# Reading a nanobody interface on ribosomal protein uL5

The surface this nanobody covers on large ribosomal subunit protein uL5 is a stretch of β-sheet bordered by loops. Small and polar side chains share the strands with a few hydrophobic ones, while lysines and aspartates dot the rim.

Target sequence: MNRLKEKYVKEVVPALMSKFNYKSIMQVPKIEKIVINMGVGDAVQNPKALDSAVEELTLIAGQRPVVTRAKKSIAGFRLRQGMPIGAKVTLRGERMYEFLDKLISVSLPRVRDFRGVSKKAFDGRGNYTLGIKEQLIFPEIDYDKVNKVRGMDIVIVTTANTDEEARELLALLGMPFQK

Starting nanobody: EVQLVESGGGVVQPGGSLRLSCAASGFIFIVTAMHWVRQAPGKGPEWVSSIMGISGAKLYADSVKGRFTISRDNSKNTLYLQMNSLRPEDTALYYCARTKTDGFGFFDDLSDFDYSSQGTLVTVSS

Every structure here is a prediction, and every statement about binding is inferred from those models, not measured. Residues are numbered sequentially along each chain, without an antibody numbering scheme.

At the start, the binder's Ile30, Val31, Met52, Ile54 and Ser55 lie against the sheet, and its Lys65, Asp102 and Asp112 form salt bridges around the edge. Each round edits the best design so far, called the reference, and is compared with it.

## Round 1: I28E and F104S

Binder Ile28, which grazes target Gly41 and Leu79, becomes glutamate, while Phe104, which rests on target Met152, becomes serine. The pair is computed to be unfavorable and is dropped.

The variant has no reliably predicted placement on the target. Losing hydrophobic surface is a plausible cause, but either edit could be responsible.

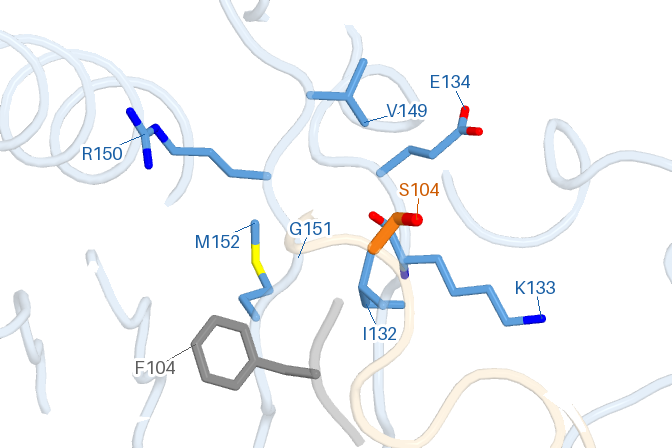
F104S laid onto the reference pose, with the old side chain in gray, the new one in orange, and target residues including Ile132, Lys133 and Met152 in blue. Only one of the repeated predictions is pictured each time, with dashes for its possible hydrogen bonds; a bond that most other predictions lack is treated as absent in the text.

## Round 2: K58W

Tryptophan replaces the binder's Lys58, which only brushes target Asp123. The modelled interaction gets much weaker, so lysine stays.

The model cannot settle on a binding pose. So light a contact does not explain so large a loss, though a bulky ring may be hard to accommodate beside this target loop.

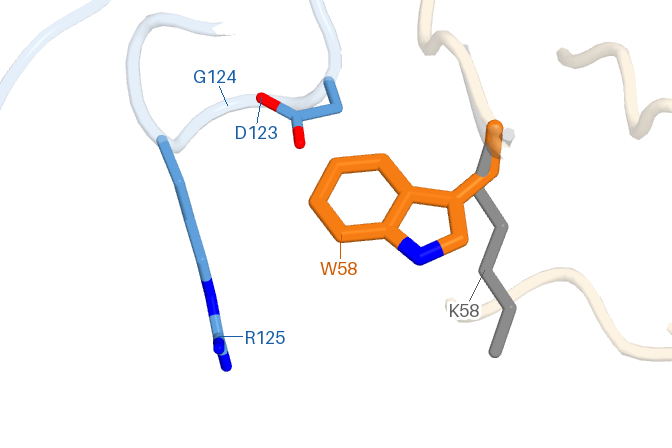
K58W laid onto the reference pose, beside target Asp123, Gly124 and Arg125.

## Round 3: I30L and G105I

In the binder, Ile30 sits against target Ile85, and Gly105 lies just within reach of target Gly131. They become leucine and isoleucine, respectively. Predicted affinity falls, and neither edit is kept.

The binder shifts, neither new residue holds a consistent contact, and its Ile54 leaves target Thr68. Altered branching at position 30 or lost backbone freedom at 105 could be behind the movement.

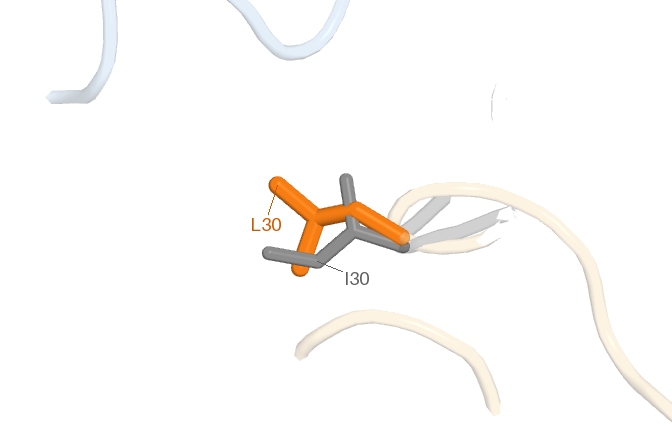
I30L, with the earlier binder laid onto the new pose and no target residue close enough to draw.

## Round 4: D102L

Binder Asp102 forms a salt bridge with target Lys148 and a backbone hydrogen bond with Gly151. Swapping it for leucine is predicted to be damaging, and the reference stands.

Leucine merely skims target Gly41, Asp42, Lys148 and Gly151. The binder's Ile54 and Ser55 also lose their packing against target Thr68 and Asn37, respectively. This charged edge probably suits a polar side chain better than a greasy one.

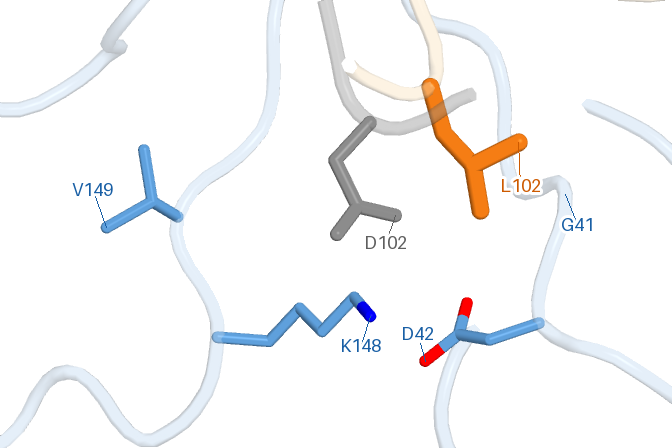
D102L among target Gly41, Asp42, Lys148 and Val149.

## Round 5: F106N

Asparagine takes the place of binder Phe106, whose ring makes only glancing contact with target Gly131. The edit is computed to be favorable, and F106N enters the reference.

Asn106 lightly touches target Gly116 and Gln178, while binder Val31 comes away from target Ile85. These contacts do not account for the gain. Perhaps a small polar residue is easier to accommodate than a large ring with little to lie against.

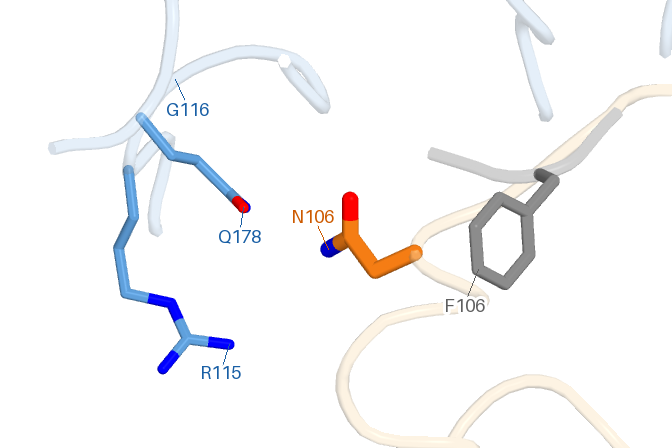
F106N near target Arg115, Gly116 and Gln178, with the earlier binder laid onto the new pose.

## Round 6: L59I and D102E

Binder Leu59, which covers target Ala121, Phe122 and Thr129, becomes isoleucine. Binder Asp102, now resting against target Gly39, lengthens to glutamate. Predicted affinity rises sharply, and both edits are carried forward.

Ile59 keeps Ala121 and Phe122, and Glu102 makes a salt bridge with target Lys148 despite the nearby negative charge of Asp42. Elsewhere, binder Tyr60, Phe104 and Phe107 gain packing on target Asp123, Met152 and Thr129, respectively, while binder Ile28 leaves Gly41. The interface seems to settle more closely overall, but neither edit can be credited alone.

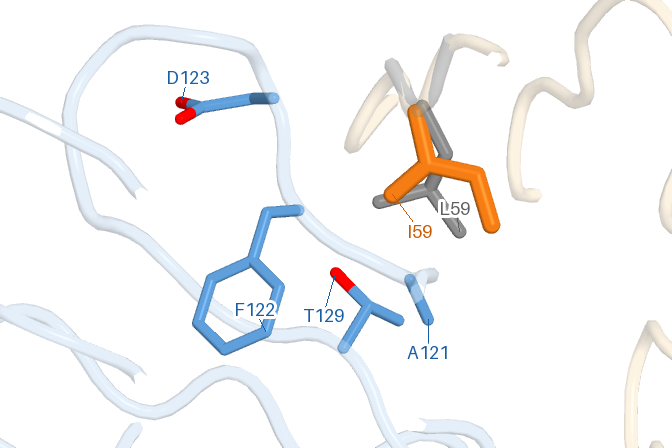
L59I with target Ala121, Phe122, Asp123 and Thr129.

## Round 7: I54L

The binder's Ile54 nestles among Asn37, Gly39, Thr68 and Ile85 on the target sheet. Changing it to leucine is predicted to be tolerated, with no clear gain, so the reference keeps isoleucine.

Leucine trades Thr68 for target Gly86 and holds the rest. Binder Ile28 regains target Gly41, while the binder's Ser55 and Phe104 lose some packing. An aliphatic side chain of the same size apparently fills this spot about equally well.

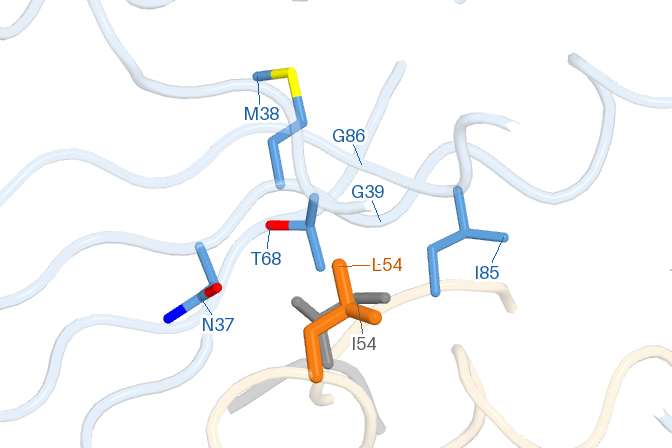
I54L against target Asn37, Gly39, Thr68, Ile85 and Gly86.

## Round 8: V31L and D108E

Two binder residues each grow by a carbon: Val31, which lies on target Gly39 and Gly41, and Asp108, which hydrogen-bonds to target Ser118. The modelled interaction gets weaker, and both edits are set aside.

Leu31 moves to target Ile85. Glu108 retains the hydrogen bond and leans on Ser118 and Lys120. Meanwhile, binder Ile54 loses target Asn37 and Ile85, and binder Phe104 loses Met152. Leucine may be crowding Ile54 out of place, although the paired edits leave that uncertain.

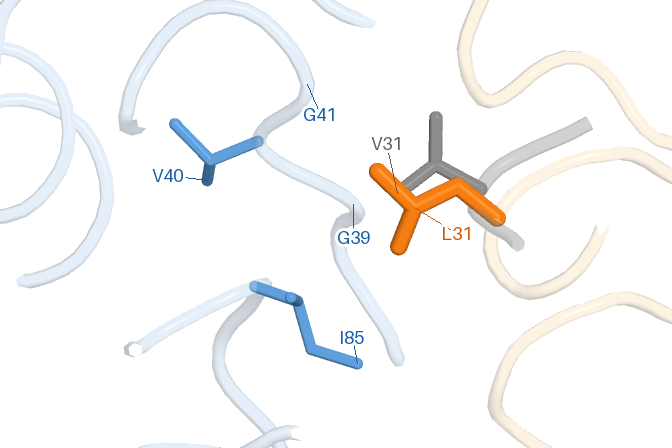
V31L beside target Gly39, Val40, Gly41 and Ile85.

## Round 9: M52T and I54V

Binder Met52 spans target Thr129 and Asp153, and binder Ile54 occupies the patch formed by Asn37, Gly39, Thr68 and Ile85. Both are shortened, to threonine and valine. The result is computed to be strongly unfavorable, leaving the reference unchanged.

Thr52 reaches only Asp153, and Val54 only Thr68. The smaller side chains probably leave the sheet poorly covered, though their shares of the loss cannot be separated.

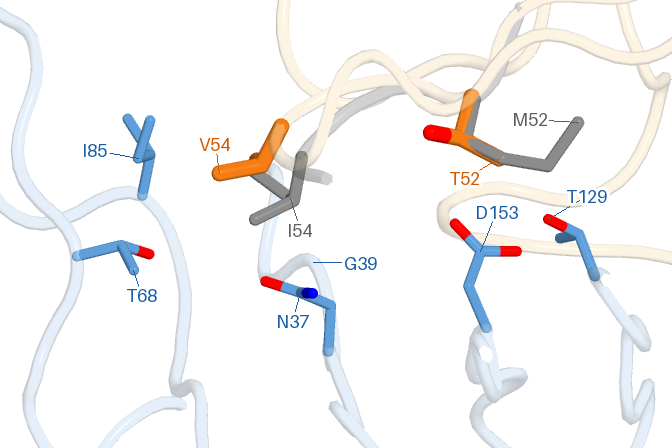
M52T and I54V with target Asn37, Gly39, Thr68, Ile85, Thr129 and Asp153.

## Round 10: D112Q

Neutral glutamine replaces binder Asp112, the salt-bridge partner of target Lys133. Predicted affinity is about the same, and aspartate is retained.

Gln112 makes only faint contact with the lysine. The bridge appears to contribute little, as is common where water competes for both charges.

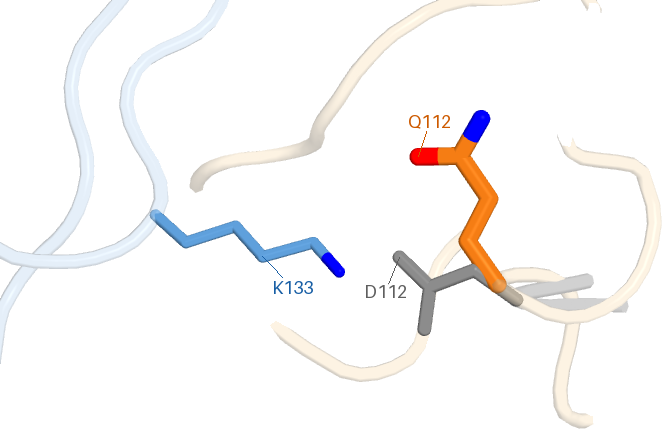
D112Q next to target Lys133.

## Round 11: I54A and D108T

Alanine replaces binder Ile54 over target Asn37, Gly39, Thr68 and Ile85. Threonine replaces binder Asp108, the hydrogen-bond partner of target Ser118. Together they are predicted to be severely damaging, and neither goes forward.

No dependable pose emerges, so new contacts cannot be read. Stripping most of the side chain from position 54 is a likely cause, consistent with round 9, but D108T may also contribute.

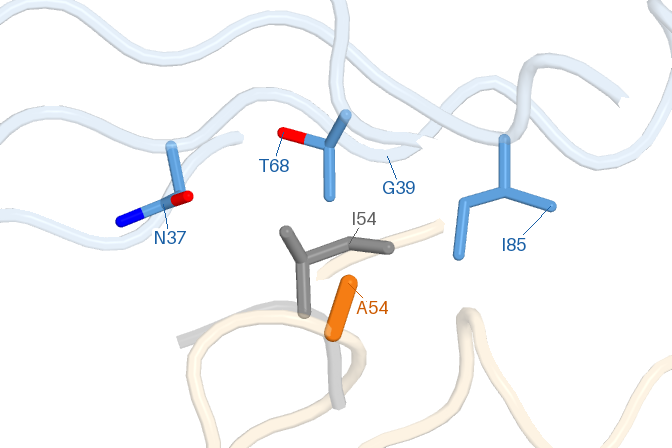
I54A laid onto the reference pose, with target Asn37, Gly39, Thr68 and Ile85.

## Round 12: E102Q

Binder Glu102 pairs with target Lys148 while sitting close to the like-charged Asp42. Glutamine keeps its shape and removes its charge. The modelled interaction holds roughly steady, and glutamate remains in the reference.

Gln102 just brushes target Gly41, against which binder Ile28 now packs. Losing an attraction and a repulsion together may cancel out. Taken with round 4, this suggests that polarity matters more than charge here.

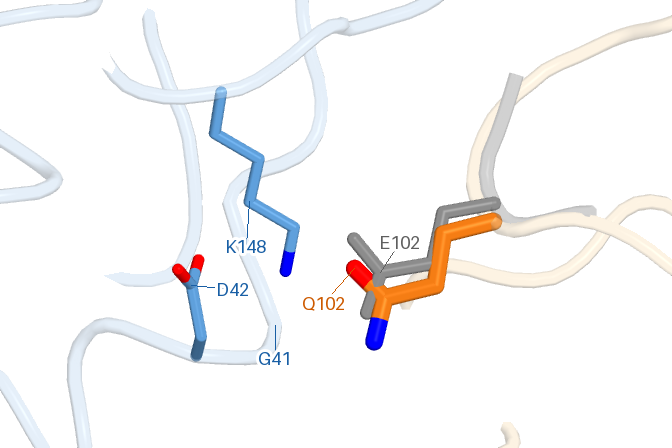
E102Q near target Gly41, Asp42 and Lys148.

## Round 13: I30M and G103M

Methionine goes in at two binder positions: Ile30, which contacts target Ile85, and Gly103, which grazes target Gly151. Predicted affinity falls, so the pair is discarded.

Met30 reaches target Ala70, Ile74 and Leu79 as well as Ile85, and Met103 lies against target Lys133 and Val149. Binder Phe104 gains Gly151, while binder Val31 loses Gly41. The broader contacts do not explain the result. Ordering two flexible side chains, or giving up a loop glycine, might cost more than the packing returns.

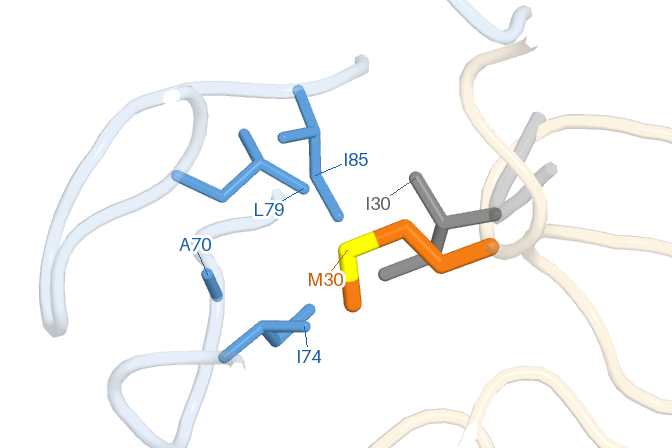
I30M among target Ala70, Ile74, Leu79 and Ile85.

## Round 14: I54Y

Tyrosine replaces binder Ile54 at its seat on target Asn37, Gly39, Thr68 and Ile85. This edit is computed to be highly unfavorable, and isoleucine stays.

The ring lies along target Asn37, Met38 and Gly39, abandoning Thr68 and Ile85. Binder Ala57 gains target Thr129, and binder Asp108 forms a salt bridge with Lys120, without making up the difference. As a lone edit, this is the clearest sign that the patch prefers a medium-sized aliphatic shape.

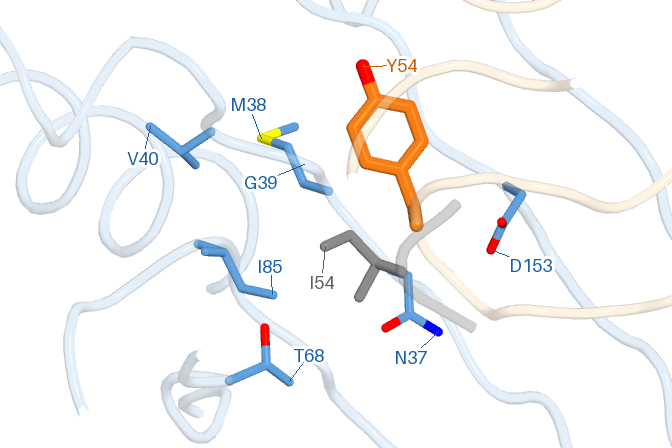
I54Y with target residues including Asn37, Met38, Gly39, Thr68 and Ile85.

## Round 15: F107P

Binder Phe107, which leans on target Ala121 and Thr129, becomes proline. The change is predicted to be advantageous and joins the reference.

Pro107 sits against target Ser118 and Ala121, while binder Phe104 gives up its packing on target Met152 and Asp153. Because proline restricts the backbone, it may hold this binder loop in a shape that suits the target loop opposite.

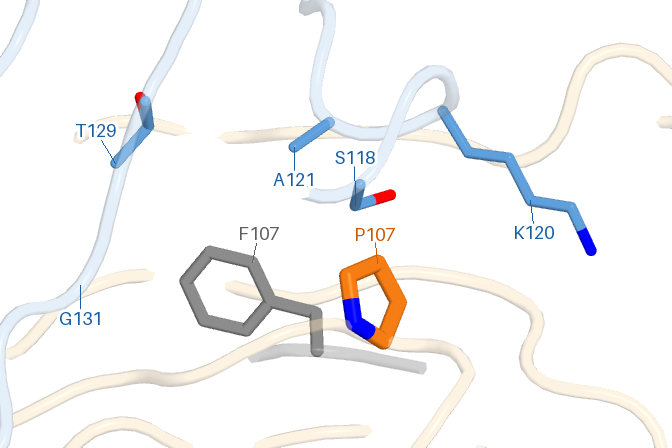
F107P beside target Ser118, Lys120, Ala121, Thr129 and Gly131.

## Round 16: S55L

The binder's Ser55 touches target Asn37 and hydrogen-bonds to Asp153. With leucine in its place, the modelled interaction gets weaker, so serine is kept.

Leu55 contacts target Val35, Asn37, Lys88 and Asp153 but cannot make the side-chain hydrogen bond. Binder Met52 gains target Val155, while the binder's Val31, Glu102 and Asn106 lose contacts with Gly39, Gly41 and Ser118, respectively. Covering a carboxylate while removing its partner probably outweighs the added packing.

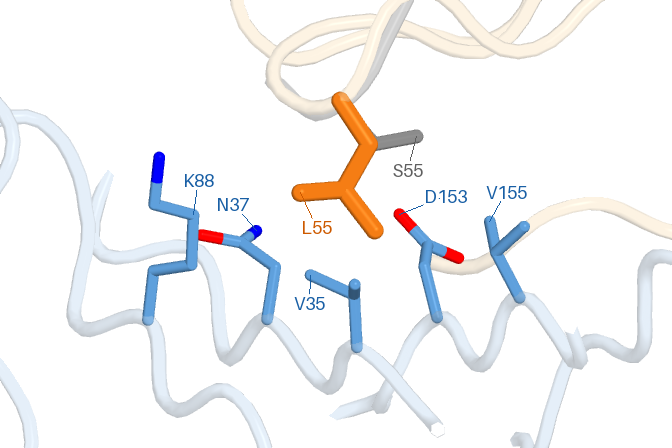
S55L among target Val35, Asn37, Lys88, Asp153 and Val155.

## What this target wants from a binder

The best design is the one from round 15. It carries L59I, D102E, F106N and F107P, has a confidently modelled interface, and is predicted to bind far better than the start.

Final nanobody: EVQLVESGGGVVQPGGSLRLSCAASGFIFIVTAMHWVRQAPGKGPEWVSSIMGISGAKIYADSVKGRFTISRDNSKNTLYLQMNSLRPEDTALYYCARTKTEGFGNPDDLSDFDYSSQGTLVTVSS

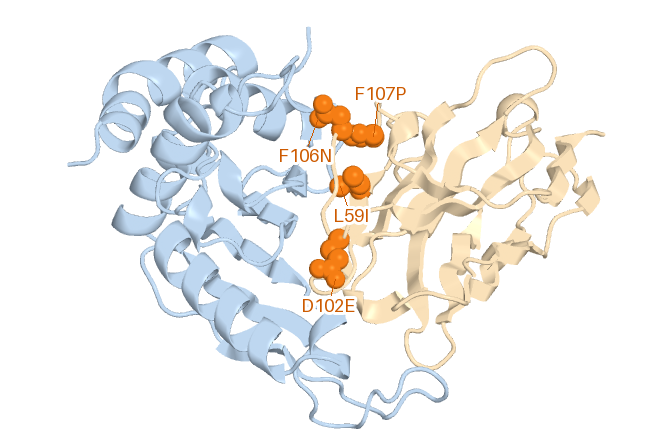
The whole final complex, with the target in pale blue, the binder in pale orange, and side chains that differ from the start as orange spheres.

On the sheet, the predictions favor isoleucine or leucine at binder position 54, covering target Asn37, Gly39 and Ile85. Beside it, they favor a small hydrogen-bond donor at 55 for target Asp153. Binder Ile30, Val31 and Met52 complete this hydrophobic footing, although their replacements appear only in paired edits.

Along the target loop from Gly116 to Asp123, the favored binder presents Ile59, a polar Asn106 and a rigid Pro107. In the final model, Asn106 hydrogen-bonds to the backbone of target Gly116 and Ser118, and binder Asp108 pairs with Lys120. Charge looks negotiable at binder positions 102 and 112, where glutamine does about as well as the acid.

The predictions argue against tyrosine at 54, tryptophan at 58, leucine at the polar positions 55 and 102, and shrinking 52 and 54 together. On this surface they favor side chains of matching size and polarity over ones that simply touch more of the target.